# A minibinder against a bacterial DinB family protein

A tyrosine sat one residue from the end of the target, a bacterial DinB family protein, on a loop beside a helical surface of mixed charged and hydrophobic character. The starting 73-residue minibinder met this site with its first and third helices. All structures and binding effects here were computed, and would need experiments to confirm them.

Target sequence: MCALYGLEEQMTGRLQLLEELKRISENCCRLVSLAGAEHLDYRPQDNMRSLRELGNHLAQIPAIDLTILKGAKENEVQAAERELDRPDPAGWCEVLREGQQELHRYMERLSLDEYENNSGTAFYGRTQTHAQWLLEIITHMYHHRAQFFMYLKLNGYDVSTRTLYQ

Starting binder: SLSFVEEILFNIKMKEFQSMYLFLYPGSTPGDFDDYAEAVASGEYEPSEEESELQRSFAEDLREFFEIFEARR

A model of the two together, with the target as the first chain:
Amino acid sequence: MCALYGLEEQMTGRLQLLEELKRISENCCRLVSLAGAEHLDYRPQDNMRSLRELGNHLAQIPAIDLTILKGAKENEVQAAERELDRPDPAGWCEVLREGQQELHRYMERLSLDEYENNSGTAFYGRTQTHAQWLLEIITHMYHHRAQFFMYLKLNGYDVSTRTLYQ
Amino acid sequence: SLSFVEEILFNIKMKEFQSMYLFLYPGSTPGDFDDYAEAVASGEYEPSEEESELQRSFAEDLREFFEIFEARR
């Protein structure tokens, strides 16, 4: 590894991931806002989330995953999920924006050493550094964005790559 | 570097498209998606008469994504 790029690259990399977190969060807000009230109870199959359940889950990712990485127990996570549940896309966007901002501030405040070397342990046993957590949270959002996008396509919405990458 | 982070993000976005592909093409595998994506990226993809409107729309979405990615290089 080139020592000249180590420190600057690590700080730039965190900031680039935080900008990506902001970008995906803003896009998810636009995407969920396309859902019409008549489709909120839609499920592709009986064993899959409804559109409303998926919208809440997607919107809660930044806040809930932050709570988990900070050491919350499973029952505390479940209580937070209930408290963050909203009936419609406008509420989902509020939860998402607030959670993204809180996660951003948390990661931004960490020293380089804390970001790269300190870890959080999830109640389900997985231990990851803060850098790994940020990447996993972004990946988690992309996964469920894909599901939401497909729910919309299945219901005939006119959505495309332009919807996802604006 | 900027290139390193962009490669990670590209791979995350490709996994997003893979999940859509596996849903749209029941019985397919991640390897099938890799071959499909390569054909789309190279311009060798040809829709069959048996593909649905959703499957054709997906191919267009993936093609547009590759164009966007190339423009950012």

Every replacement was in the binder, and each mutant was compared with the current lead, initially the starting design.

## Helix 1 and the target's helical face

On a quick pass, K13G was predicted to help binding. The helix 1 lysine had formed a salt bridge with target E20 and lain against Y142 and Y165, whereas glycine only grazed Y165. Binder M20 lost touch with target A146, but binder I68 and F69 now reached target Y165. Removing the long side chain may have let helix 3 close around that tyrosine. K13G was carried forward.

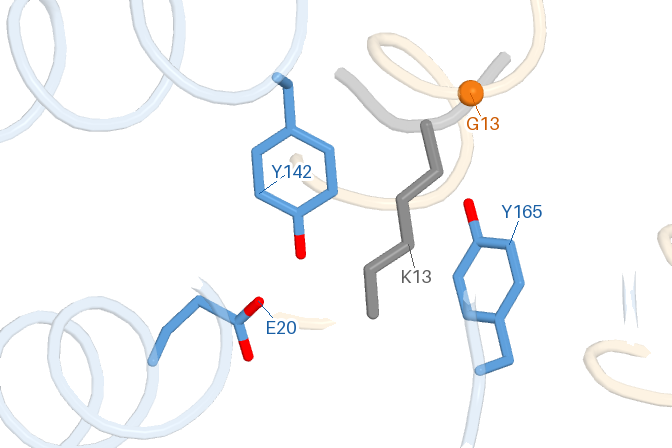
K13G near target E20, Y142 and Y165, with the old side chain gray, the new one orange and target residues blue. Here and below, any dashes link polar atoms that lie close in one sampled model; only those that persist from model to model count as bonds in the text.

My read on E16D with F17I was a large loss of predicted affinity. Binder E16 had paired with target R145 and rested against Y142 and A146, while binder F17 only brushed target T161. The mutant could not be placed reliably on the target. Aspartate may have been too short to reach the arginine, but neither replacement was tested alone. Both were dropped.

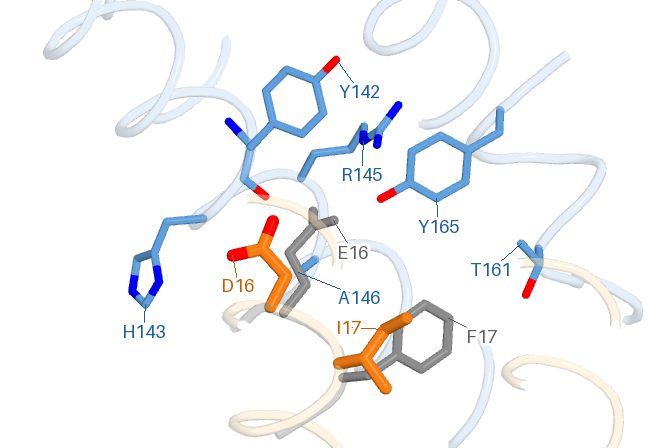
E16D and F17I, with target Y142, H143, R145, A146, T161 and Y165.

Once L24S was introduced, the modelled interaction weakened sharply. Leucine, late in helix 1, had covered target M150, and the small polar serine found no lasting partner. Despite new contacts elsewhere, binder E16 also lost target Y142 and R145, suggesting that the leucine helped seat the whole helix. It was retained.

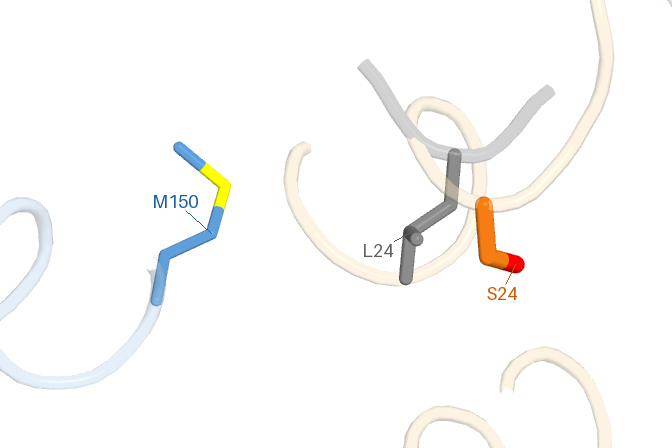
L24S beside target M150.

L9H and G13F together were expected to lower affinity greatly. Binder L9 had leaned on target E20 and Y142, with binder G13 just reaching target Y165. No dependable bound arrangement emerged for the mutant. A ring at position 13 might have crowded the tyrosines, or the more polar histidine might have substituted poorly for leucine. The current lead stood.

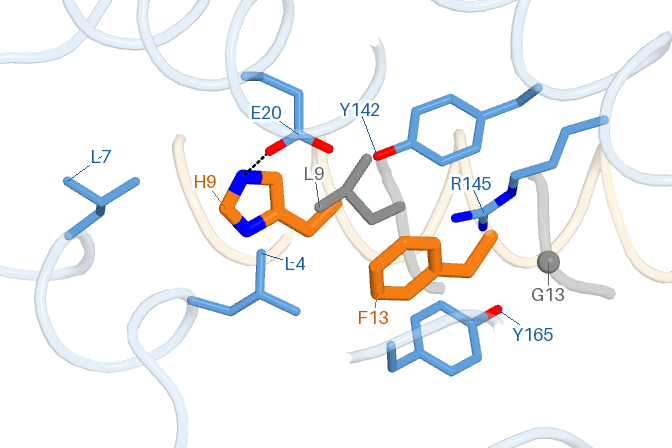
L9H and G13F, with target residues including E20, Y142, R145 and Y165.

## Helix 3 and the target's tail

For the mutant combining E64R and I68D, predicted binding strength shrank considerably. Binder E64 had touched target T161, and the arginine instead lay against target R162, bringing positive charges together. Aspartate gave up the isoleucine's contact with target Y165, which binder F69 also lost. Charge repulsion and loss of hydrophobic cover were both plausible causes, and the pair was discarded.

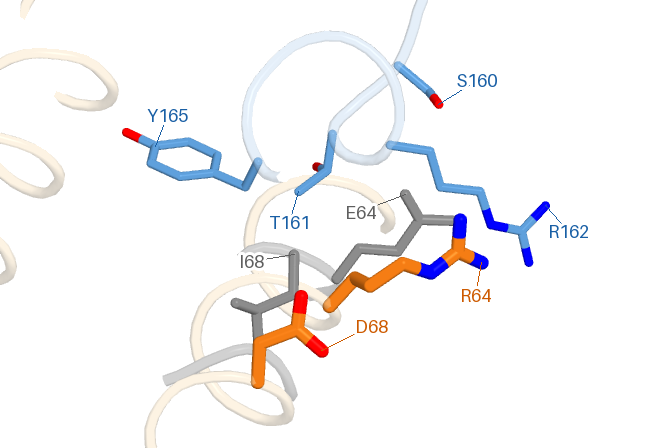
E64R and I68D, with target S160, T161, R162 and Y165.

At a glance, E70D looked binding-neutral in the prediction. Neither acid made a sustained contact with the target from this helix 3 position, and the charge was conserved. The current lead kept E70.

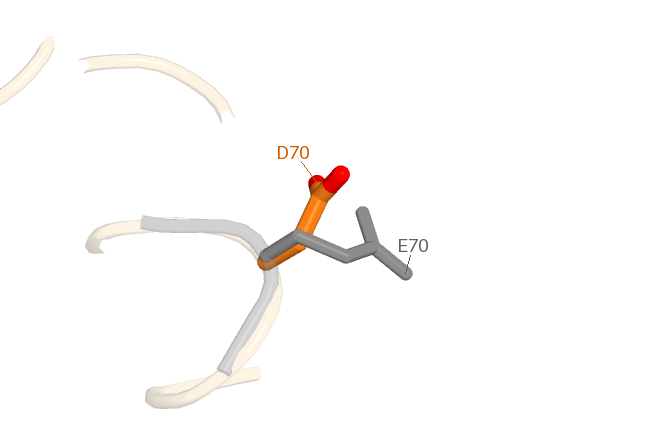
E70D, with no target residue close enough to draw.

## Along helix 1, between target Q16 and L154

I read F23K as a loss in computed affinity. The phenylalanine had rested on target L154, while lysine held no stable contact. A flexible, charged side chain was presumably a poor match for that hydrophobic spot, and F23 stayed.

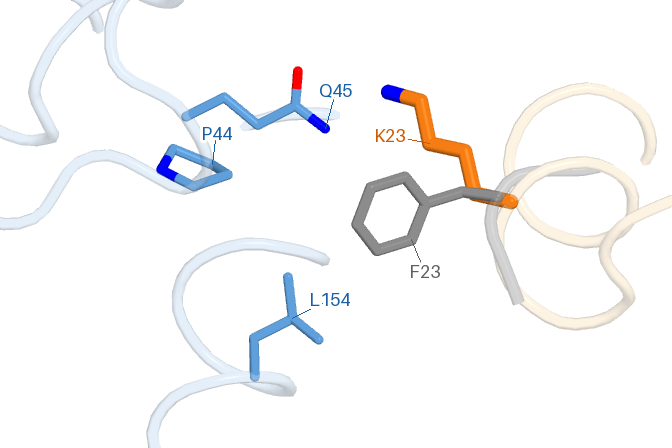
F23K near target P44, Q45 and L154.

With V5T and E6D in place, the predicted interaction strengthened. Near the start of helix 1, valine had simply touched target Q16, whereas the similarly sized threonine formed a hydrogen bond with it. Binder position 6 had no persistent target contact as either acid. The hydrogen bond offered a possible explanation, but the replacements were never separated. Both entered the current lead.

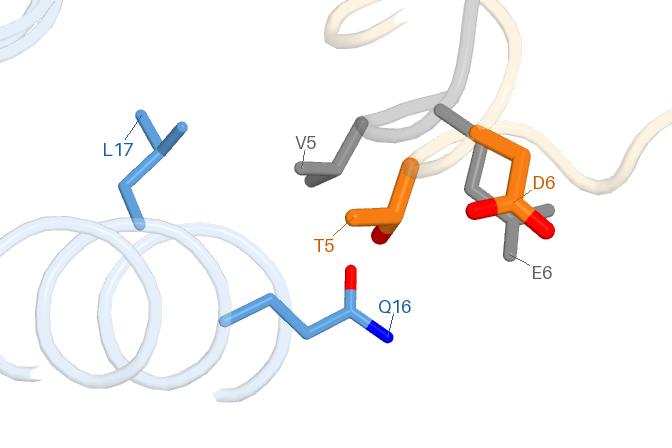
V5T and E6D, with target Q16 and L17.

M20F was expected to lower affinity for the target. Methionine had fitted among target A146, F149 and M150, while the ring contacted M150 and K153. Other helix 1 contacts appeared, but binder T5 lost its hydrogen bond to target Q16, and binder E16 lost target Y142 and R145. The rigid ring may have shifted a helix that flexible methionine had allowed to settle. It was not kept.

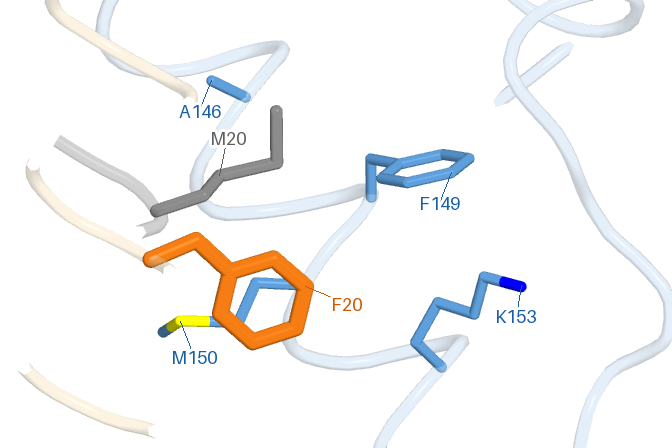
M20F among target A146, F149, M150 and K153.

For the S19Q mutant, computed binding strength grew. Serine had only skimmed target A146. Glutamine lay against target H143 and Q147, hydrogen bonding to both side chains and to the H143 backbone. Its extra length apparently brought an amide to polar groups that serine could not reach. S19Q joined K13G, V5T and E6D in the current lead.

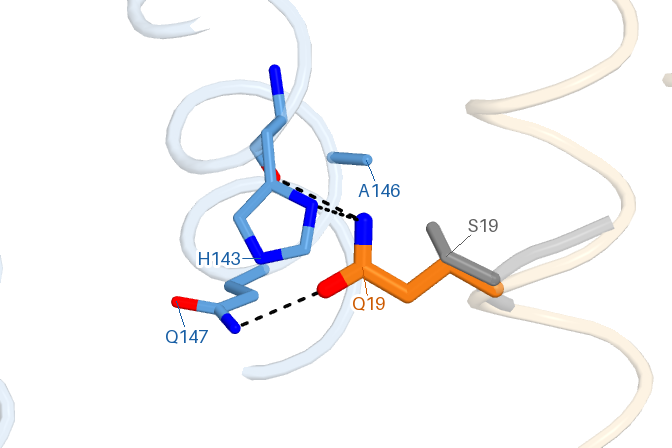
S19Q with target H143, A146 and Q147.

A quick look at F23Y with I68F showed a heavy cost to predicted binding. In the current lead, F23 touched target P44, M48 and L154, but tyrosine kept only L154. On helix 3, the new F68 still met target Y165, while binder Q19 lost its close fit against target Q147. The added hydroxyl may have suited the hydrophobic patch poorly, though the bulkier residue 68 could also have contributed. Neither was adopted.

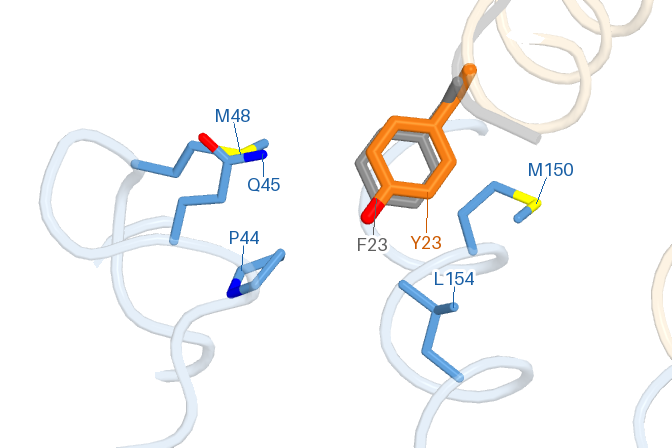
F23Y with target P44, Q45, M48, M150 and L154.

My reading of I12Q was a steep fall in expected affinity. Isoleucine had sat against target Y142, and glutamine kept that contact while adding a hydrogen bond to target T139. However, binder T5 lost its bond to target Q16, and binder Q19 and I68 no longer nestled against target Q147 and Y165, respectively. The new bond probably could not repay those losses and the cost of taking an amide out of water. I12 remained.

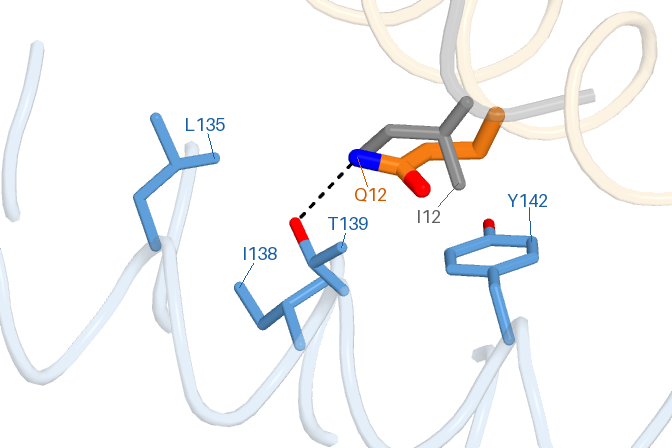
I12Q with target L135, I138, T139 and Y142.

## Around target H143 to T161, and away from the interface

Once D61L was made, the modelled interaction weakened. On helix 3, aspartate had formed a salt bridge with target K153 and a hydrogen bond to the backbone of target T161. Leucine lost both, though it touched target F149 and S160 and its own backbone still bonded to T161. Binder S57 also lost its hydrogen bond to target K153. Hydrophobic contact seemed a poor exchange for this polar network, so D61 stayed.

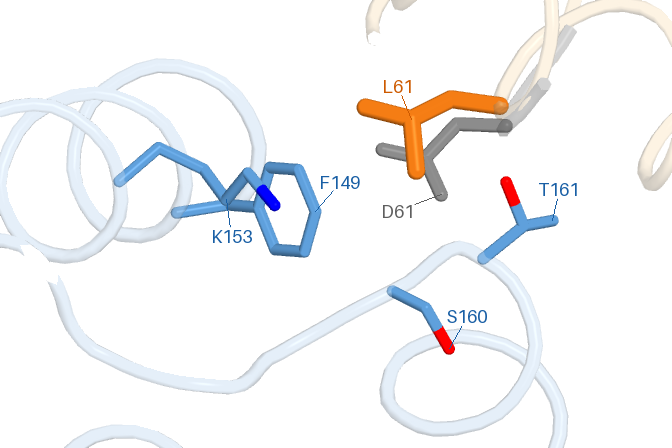
D61L with target F149, K153, S160 and T161.

Q19F paired with F23Y was expected to reduce affinity severely. Back on helix 1, F19 lay against target H143, A146 and Q147 without glutamine's hydrogen bonds. Binder Y23 kept target L154 but traded P44 and M48 for M150. Both mutants containing F23Y had now fared badly, yet each carried another replacement, so the tyrosine's share remained unknown. The pair was set aside.

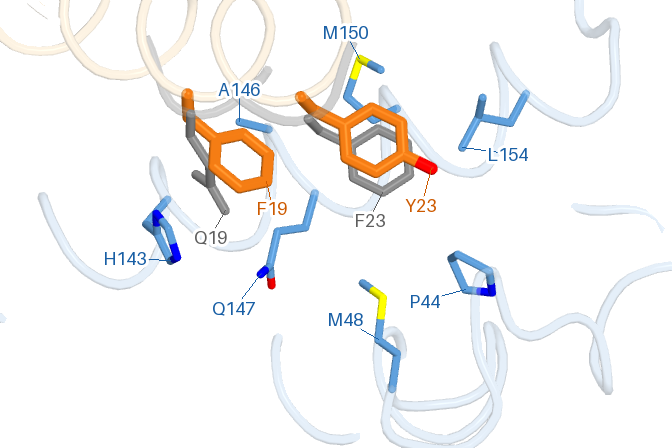
Q19F and F23Y, with target P44, M48, H143, A146, Q147, M150 and L154.

For the G31E mutant, predicted binding strength persisted at about the same level. This helix 2 position had no regular contact with the target before or after, which probably explained its tolerance of a new charge. G31 was retained.

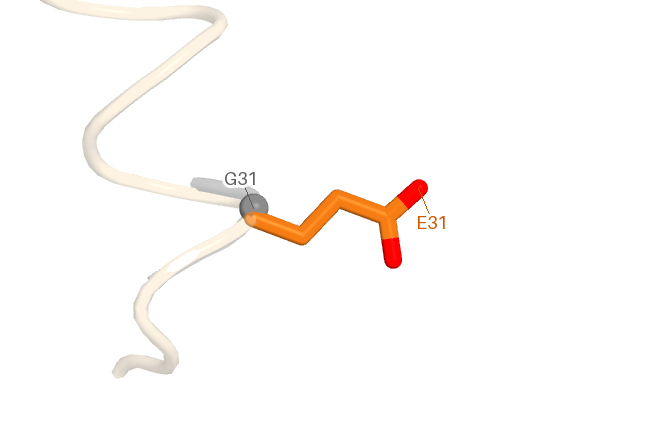
G31E, with no target residue near enough to be shown.

On a quick pass, D61T with F69M was predicted to hurt binding badly. Threonine touched target T161 and kept the bond made by its own backbone, but had no charge to pair with target K153. Farther along helix 3, methionine lost the phenylalanine's contact with target Y165. Either loss could have mattered, and neither replacement was carried forward.

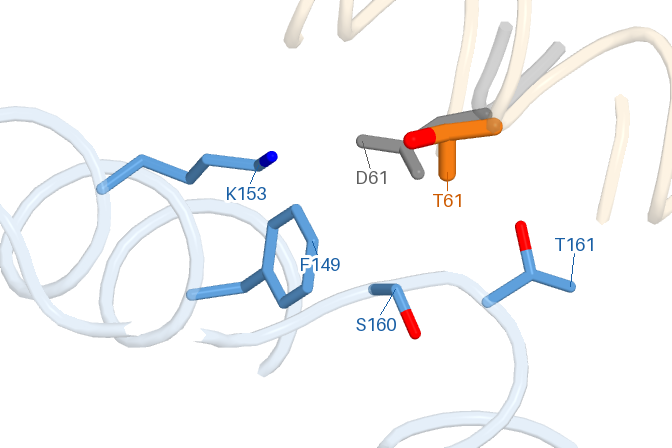
D61T with target F149, K153, S160 and T161.

## The whole interface

The best design overall carried V5T, E6D, K13G and S19Q. It was predicted to bind far better than the start, and its interface was modelled with confidence.

Final binder: SLSFTDEILFNIGMKEFQQMYLFLYPGSTPGDFDDYAEAVASGEYEPSEEESELQRSFAEDLREFFEIFEARR

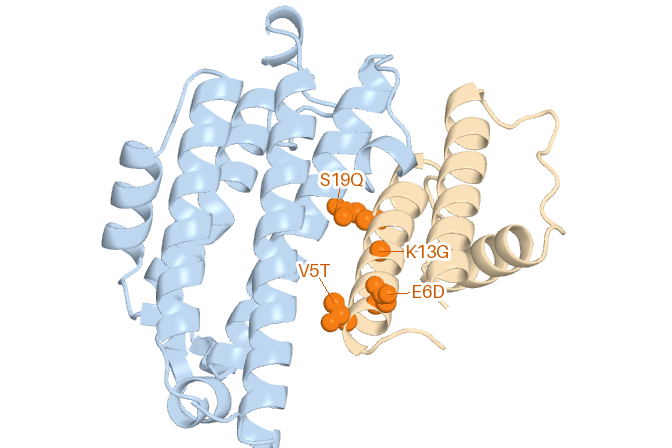
The final complex, with the target pale blue, the binder pale orange and side chains that differ from the start as orange spheres.

On binder helix 1, the predictions favored hydrophobic side chains at the target's nonpolar surfaces: L9 and I12 against target Y142, a flexible M20 against target F149 and M150, F23 among target P44, M48 and L154, and L24 over target M150. Between them, they favored polar residues able to reach a partner: T5 for target Q16, E16 for target R145, and Q19 for target H143 and Q147. Glycine was preferred at binder position 13, even at the price of a salt bridge.

On helix 3, the favored design placed acids at 61 and 64, opposite target K153 and R162, and gathered hydrophobic F65, I68 and F69 around target Y165. The predictions disfavored polar replacements at binder positions 12, 23 and 24, a rigid ring at 20, and removal of the acid at 61. Less certainly, because these came only in pairs, they argued against bulk at 13, a shorter acid at 16, an aromatic at 19, a positive charge at 64 and an acid at 68.